# Tuning a nanobody against a Ligilactobacillus agilis transcriptional regulator

The surface this nanobody covers is mostly helical, with nonpolar side chains through the middle and charged ones around the rim. It belongs to a transcriptional regulator from Ligilactobacillus agilis, and the sequence here may be just one domain of that protein.

Target: MDAKKTAKNVRDYFNKQYDKDCMLAGTTLKAVRLNGMPATRSYENHNEVAFINAAEAEQRLEWLRQALDLIEDNFKNDDTDYVKLIELAYVQKLRQVDLAQSWGVTRRKLYDLLLSACIILAGAMKQVSGNRINWIA

Starting nanobody: QVQLVESGGGLVQAGGTLKLSCAASGSTSGIDIMAWYRQAPGKQRELVASIFRGVFTDYADSVKGRFTISKDNAENTLYLRMNSLKPEDTAVYYCKAERVRADGDVDYWGQGTQVTVSS

Predicted complex (target, then binder):
């Protein structure tokens, strides 16, 4: 395994695709909220491609939720809360300086913990997605 | 430094069972990945099974359902239980350990143990 490249694939999802997936799911939810109005006139994204992209976004977010549940179940007795670390670092995008301070670790220790968290998440995502999402390089 | 010593190989009839062991010694803290590889004569070394942090397993398609990888963290020992062995499983089996570091991965290999499956 190339651990640096695996971690980069994980970070790339959160930096490049996660917000798009959340937006596409929200676009789908917004279309539902406007059912009492002509949704076609209000939504240029009511084409077949937009609905397929939203469904794919929802599937990736569901796999991510399942992966985080799987990590929590398997590491509940670990000294490191990997789910919390992933949420703070990659979903809430806290600065690494602030994250290291709030967790009471050095920046070097934080980097090692984040690298481990990315590998664990890549393994969990591969498992829950039936190999459809493979961030392991 | 990590040293890996494989054992449990040998000659077995088709349909038989073997359990391979890989004892890890030295500076074993922080090993993230352990795996079994095999190399048959005239073929490239191939991944058989891996285990991430002692939890997430992965298997080659050719061994799924027959082989089980596990790790005893207290003994620092990796296992491969091989059931329903076939002649095509004949190979030298290697243990691998990887320490994942932000400044570069570190890989360790065992010397290998021979597994021979007769018809």
């Amino acid at each position: 395994m190339d651990a640096k490249k695996t971690a980069k694939n994980v970070r790339d999802y959160f930096n490049k695709q996660y917000d798009k997936d959340c937006m596409l799911a929200g676009t789908t939810l917004k279309a539902v909220r406007l059912n009492g109005m002509p949704a076609t006139r209000s939504y240029e994204n009511h084409n077949e491609v937009a609905f397929i992209n939203a469904a794919e976004a929802e599937q990736r977010l569901e796999w991510l939720r399942q992966a985080l549940d799987l990590i929590e179940d398997n590491f509940k007795n670990d000294d490191t809360d990997y789910v919390k670390l992933i949420e703070l670092a990659y979903v809430q995008k806290l600065r690494q300086v602030d994250l290291a301070q709030s967790w009471g670790v050095t920046r070097r220790k934080l980097y090692d913990l984040l690298l481990s968290a990315c590998i664990i998440l890549a393994g969990a995502m591969k498992q829950v997605s039936g190999n459809r999402i493979n961030w392991i390089a | 430094q990590v040293q890996l010593v494989e054992s449990g190989g040998g000659l077995v009839q088709a349909g038989g069972t073997l359990k391979l062991s890989c004892a890890a010694s030295g500076s074993t803290s922080g090993i993230d990945i352990m795996a079994w590889y095999r190399q048959a004569p005239g073929k490239q070394r191939e991944l058989v099974a891996s285990i991430f942090r002692g939890v997430f397993t992965d298997y080659a398609d050719s061994v799924k359902g027959r082989f089980t990888i596990s790790k005893d963290n207290a003994e620092n020992t990796l296992y491969l239980r091989m059931n329903s062995l076939k002649p095509e499983d004949t190979a030298v089996y290697y243990c691998k350990a990887e320490r994942v570091r932000a400044d570069g991965d570190v890989d360790y290999w065992g010397q290998g143990t021979q597994v021979t499956v007769s018809s």

Every structure and every effect on binding described here is computed, not measured. Residues are numbered sequentially along each chain, not by an antibody scheme.

At the outset, the binder's CDR1 touches target M1, and its CDR2 lies across target L70, F75, I120 and A124. CDR3 reaches target A3, K4, R108, L115 and I119. Each design makes a few swaps in the incumbent, the best binder so far, and is compared with it.

## 1. V55R/V100I

Binder V55 rests against target N74 and F75, and V100 against target A3, L115 and I119. What happens when the first becomes arginine and the second gains a carbon?

Predicted affinity decreases, and the starting nanobody remains the incumbent. The variant has no reliable pose, so its contacts are unknown. A long, charged arginine may suit F75 poorly, or isoleucine may crowd a snug site.

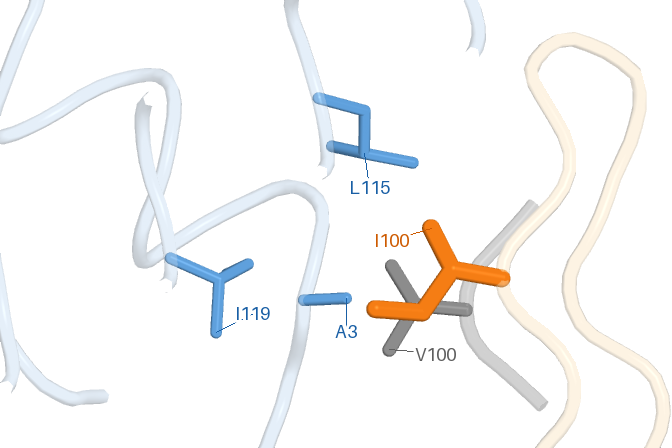
V100I beside target A3, L115 and I119, with the old side chain in gray, the new one in orange and target residues in blue. Dashes in these pictures mark polar contacts in a single prediction; some don't hold up in repeat predictions, and the text doesn't count them.

## 2. V55H/G104E

Can histidine take over from binder V55 at target N74 and F75, while glutamate replaces G104, which only grazes target K4?

The pair is computed to be unfavorable, again without a trustworthy pose. Both arginine and histidine are larger and more polar than valine, which hints at a preference at 55. Losing glycine's flexibility in CDR3 could matter just as much.

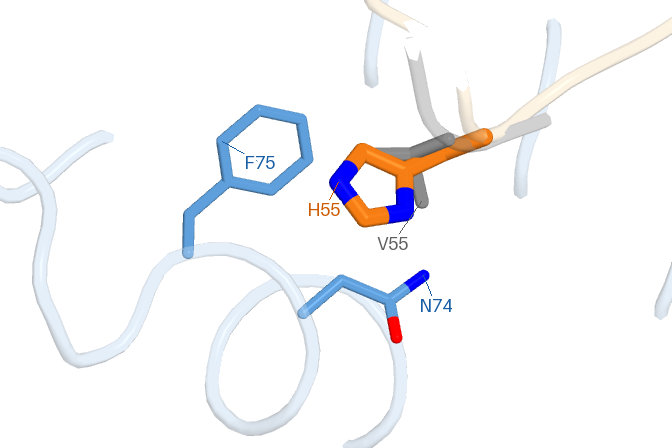
V55H with target N74 and F75.

## 3. D32L/F56Y/D105I

Binder D32 brushes target S116, D105 brushes target M1 and A3, and F56 sits against target L70, F75 and A124. How does the binder fare with both acids made nonpolar and a hydroxyl on the ring?

These swaps are predicted to impair binding, and the complex cannot be modelled with confidence. The hydroxyl may be hard to accommodate among nonpolar neighbors, or the leucine and isoleucine may be left exposed to water.

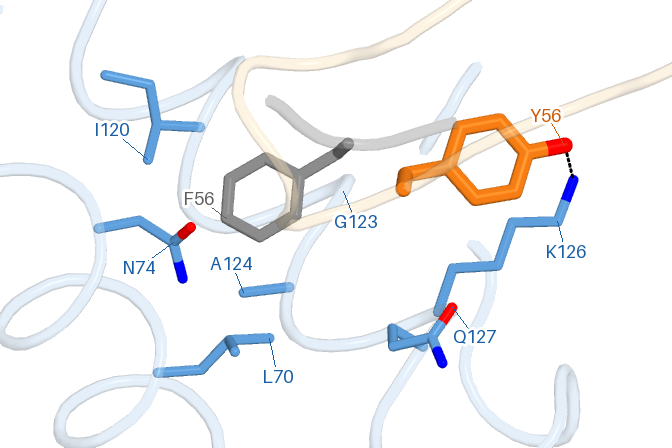
F56Y among target L70, N74, I120, G123 and A124.

## 4. D58N/R99D/R101T

Binder D58 forms a salt bridge with target K126. R99 has no lasting target contact, and R101 lightly touches target K4, D112 and L115. What follows from neutralizing 58 and 101 and reversing the charge at 99?

Predicted affinity falls, and no dependable pose emerges. Asparagine cannot supply the charge that paired with K126, which is one plausible cost, though the CDR3 swaps may contribute.

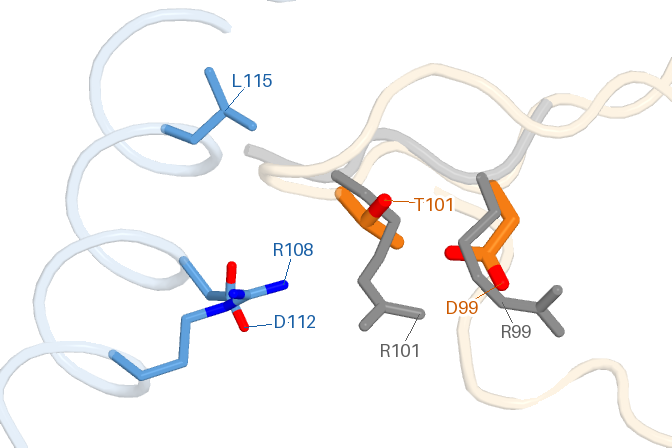
R101T and R99D, shown with target R108, D112 and L115.

## 5. E98Q/D105F

Binder E98 just reaches target M1, and D105 just reaches M1 and A3. Do such faint contacts leave room for an amide and an aromatic ring?

The combination is computed to be unfavorable, with the binder's placement uncertain. Both swaps remove negative charge near the start of the target chain. The acids might complement that region or help shape CDR3.

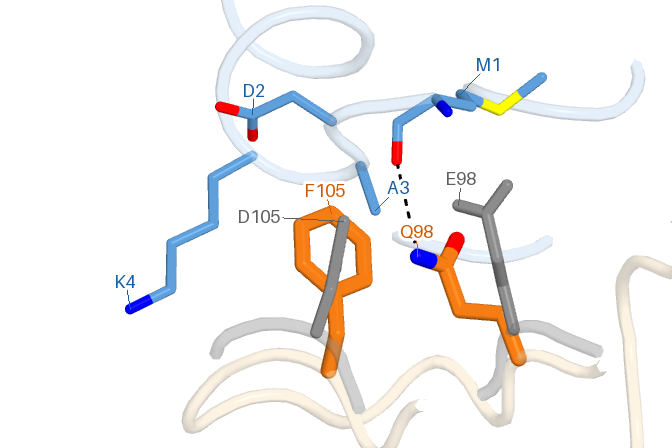
D105F and E98Q near target M1, D2, A3 and K4.

## 6. F56L/D105P

Can leucine stand in for binder F56 against target L70, F75 and A124, while proline replaces D105 at the edge of target M1 and A3?

This design is predicted to impair binding and yields no convincing pose. Leucine is nonpolar but offers less surface than a flat ring, and proline restricts the loop's backbone. Either could be responsible.

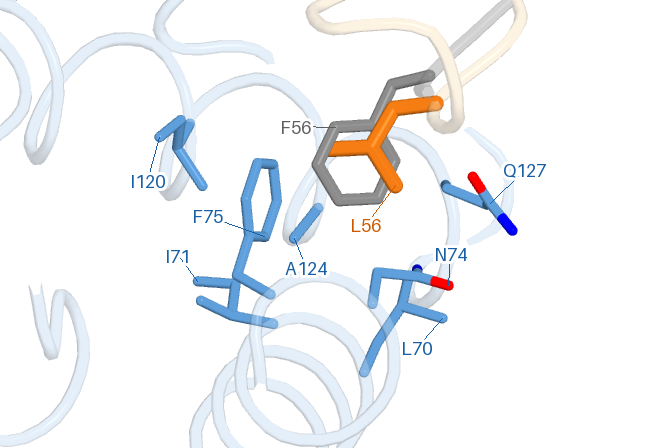
F56L with target L70, N74, F75, I120 and A124.

## 7. F52K/R53S/F56V

In CDR2, binder F52 contacts target M1, G123 and I136. R53 lies along target F75 and I120 and hydrogen-bonds to Y82, while F56 meets L70, F75 and A124. What do lysine, serine and valine make of this patch?

Predicted affinity drops, and the pose is unresolved. The likely reason is that the swaps strip away much of the loop's packing surface while putting a charge among nonpolar target residues.

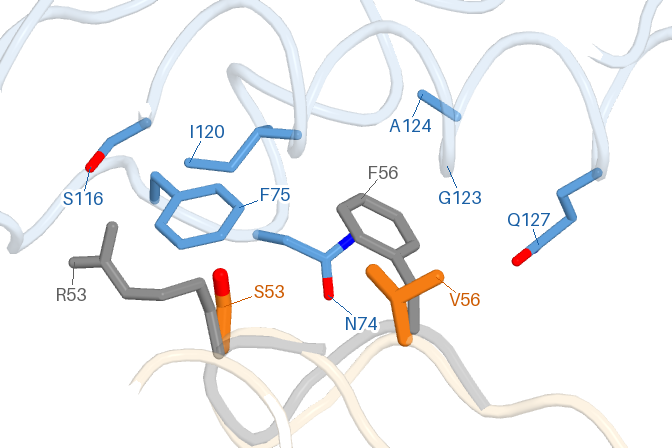
F56V and R53S, with the variant laid onto the earlier design's pose, near target F75, I120 and A124.

## 8. F56M/A102I

Binder F56 leans on target L70, F75 and A124, and A102 hydrogen-bonds through its backbone to target K4. How do a flexible methionine and a branched isoleucine compare?

Together they are computed to be unfavorable, and no pose can be trusted. Tyrosine, leucine, valine and methionine at 56 have now all appeared in designs with lower predicted affinity. That suggests phenylalanine fits well, although none was tried alone.

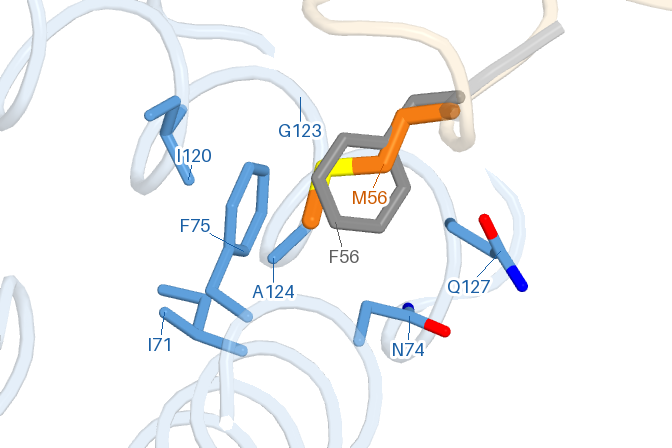
F56M among target I71, N74, F75, I120 and A124.

## 9. R53S/A102F

Binder R53 touches target F75 and I120 and hydrogen-bonds to Y82, while A102 has its backbone bond to target K4. What comes of shrinking one and enlarging the other?

Predicted affinity is essentially unchanged, so the incumbent stays. S53 still touches F75 and I120 but loses the bond to Y82. F102 keeps the K4 bond, adds a backbone bond to target D112 and lies against target Y111. Both swaps may be mild, or a gain may cancel a loss.

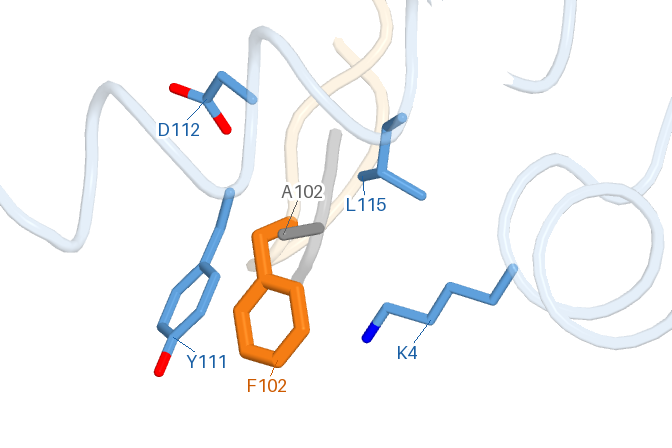
A102F beside target K4, Y111, D112 and L115.

## 10. F52M/D105E

Binder F52 sits against target M1, G123 and I136, and D105 skims target M1 and A3. What is the effect of trading the ring for a flexible chain and lengthening the acid?

Predicted affinity increases, and this design becomes the incumbent with both swaps. M52 keeps M1 and contacts target I119 in place of G123 and I136. E105 hydrogen-bonds to the backbone of A3, though it approaches the like charge of target D2.

Elsewhere, binder D32 gains contact with I119, V100 loses it, and D103 loses its salt bridge to target R108. A closer fit at 52 or the new hydrogen bond may outweigh those losses.

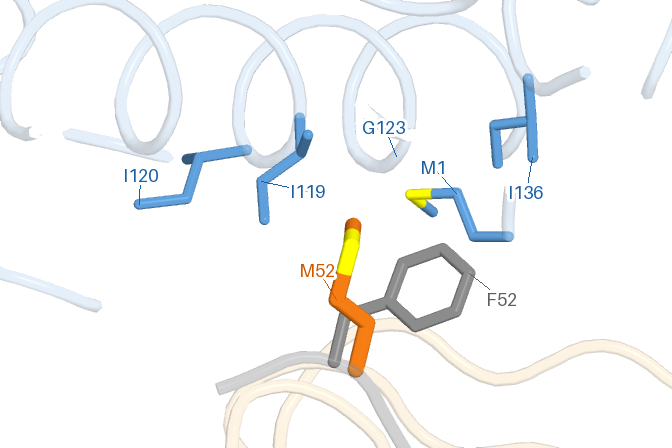
F52M with target M1, I119, I120, G123 and I136.

## 11. M52I/R99E/E105D

Binder M52 touches target M1 and I119, R99 has no stable target partner, and E105 bonds to target A3 while lying near D2. What if 52 becomes branched, 99 turns acidic and 105 returns to aspartate?

The swaps are predicted to improve binding greatly, and all three pass into the new incumbent. I52 keeps M1 and I119 and adds target I120. D105 gives up the A3 bond but no longer crowds D2. Binder I33 now meets I119, while D32 leaves I119 and hydrogen-bonds to target S116.

A compact, branched side chain probably suits this aliphatic patch. E99 still has no stable target contact, so contacts do not explain any part it plays, and the credit cannot be divided.

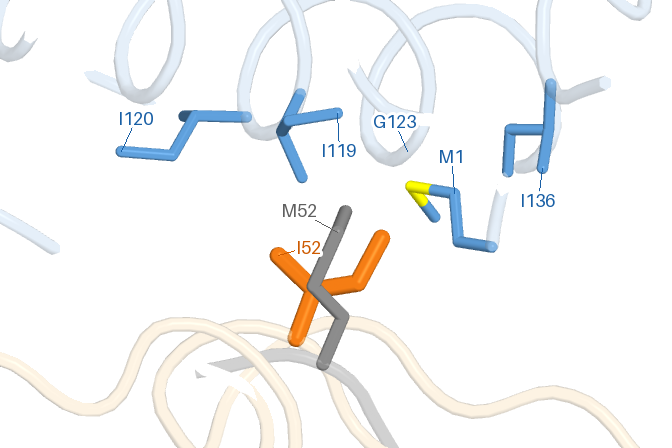
M52I against target M1, I119, I120, G123 and I136.

## 12. I52F/R101S

Binder I52 nestles against target M1, I119 and I120, and R101 lies close to the like-charged target R108. How does restoring phenylalanine and removing that charge work out?

Predicted affinity decreases sharply, and the incumbent holds. F52 touches M1, I119 and I136 but misses I120, and S101 only grazes target D112 and L115. Binder R53 gains a salt bridge to target D78, but the D32 bond to S116 and the I33 contact with I119 disappear.

The ring may prevent CDR1 from settling against the helix, though shortening R101 could carry its own cost.

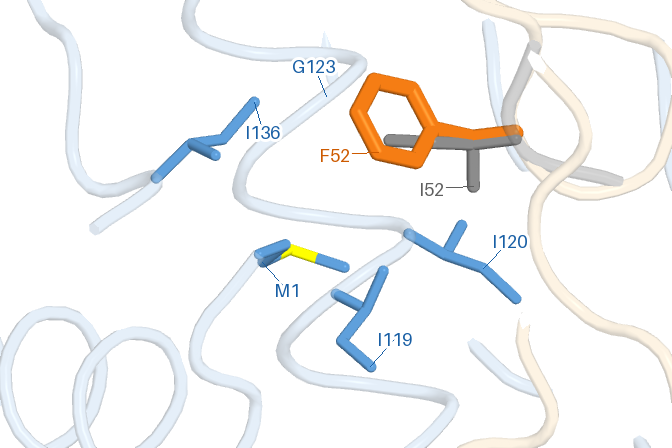
I52F with target M1, I119, I120, G123 and I136.

## 13. F56Y/A102V/D103E

In the incumbent, binder F56 contacts target L70, I120, G123 and A124. A102 makes backbone bonds to target K4 and D112 and touches Y111, and D103 pairs with target R108. What does a slightly larger side chain at each position do?

The set is computed to be strongly unfavorable. Yet Y56 keeps the old contacts, adds target F75 and hydrogen-bonds to N74. V102 behaves like alanine, and E103 retains the salt bridge while also lying against R108. The only loss is binder V55's contact with F75, so the contacts do not explain so large a drop.

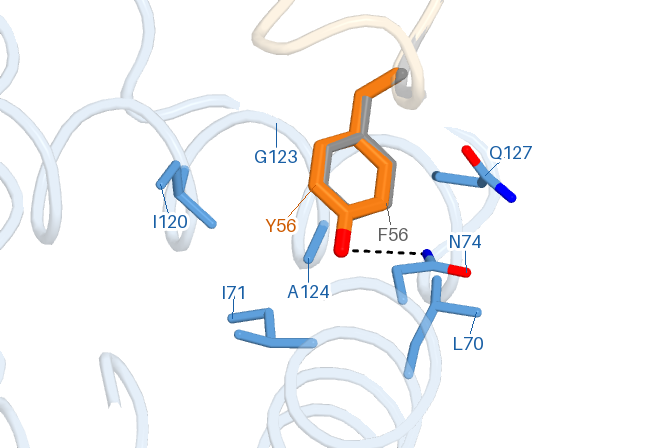
F56Y among target L70, N74, I120, G123 and A124.

## 14. R53S/V55T

Binder R53 lies against target F75 and I120, and V55 against target N74 and F75. Can small hydroxyl-bearing residues do the same work?

These swaps are predicted to impair binding severely. S53 keeps only F75, T55 keeps only N74, and binder F56 loses I120. Threonine resembles valine in shape, so its polarity may be the problem beside F75. R53S was part of a neutral result in design 9, which casts suspicion on V55T, but the background and accompanying swap differed there.

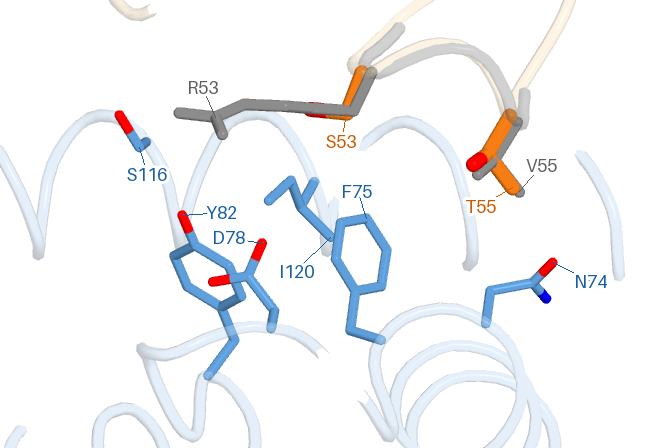
R53S and V55T near target N74, F75, Y82 and I120.

## 15. I33E/I52F/R101T

Binder I33 and I52 both contact target M1 and I119, I52 also reaches I120, and R101 sits near target R108. What results from an acid at 33, a ring at 52 and threonine at 101?

Predicted affinity falls steeply, and no reliable pose remains. Burying glutamate against methionine and isoleucine would be costly. The other swaps resemble those of design 12, so they may share the blame.

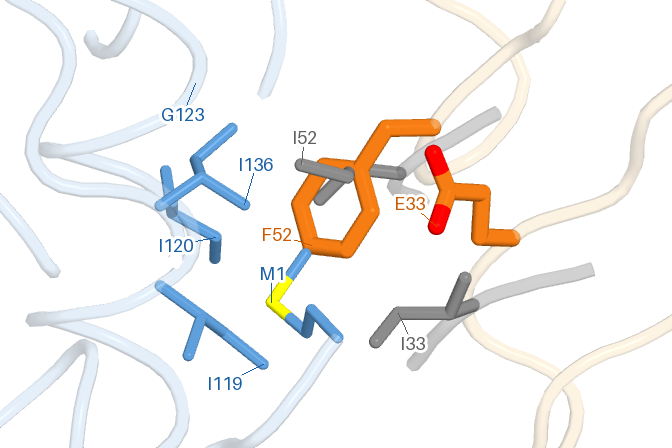
I52F and I33E with target M1, I119, I120 and I136.

## What the target asks of a binder

Design 11 is the best overall, with a confidently modelled interface and far higher predicted affinity than the start. Because position 105 returned to aspartate, its net change is F52I/R99E.

Final nanobody: QVQLVESGGGLVQAGGTLKLSCAASGSTSGIDIMAWYRQAPGKQRELVASIIRGVFTDYADSVKGRFTISKDNAENTLYLRMNSLKPEDTAVYYCKAEEVRADGDVDYWGQGTQVTVSS

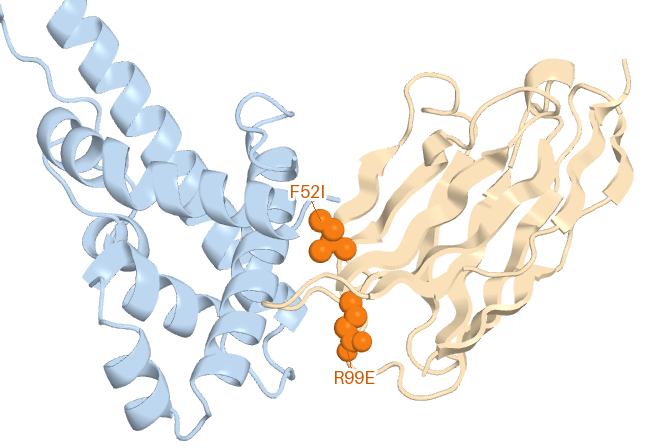
The whole final complex, with the target in pale blue, the binder in pale orange and side chains that differ from the start as orange spheres.

The predictions favor a nonpolar core. Binder I33 and I52 cover target M1 and I119, with I52 extending to I120, and V100 meets target A3, L115 and I119. The best design also keeps the long R53 and small, nonpolar V55 against target F75, and phenylalanine at 56 against target L70, I120, G123 and A124.

Around that core, the favored arrangement pairs binder D58 with target K126 and D103 with target R108. Binder D32 hydrogen-bonds to target S116, E98 to the backbone of target M1, and the backbone of A102 to target K4 and D112. Binder R101 stays despite its closeness to R108, since every design replacing it has lower predicted affinity.

Because swaps always came in groups, the cautions are inferences. The predictions lean against a charge at 33 or 52, phenylalanine in place of I52, polar residues at 55, replacements for F56 and nonpolar residues at 105.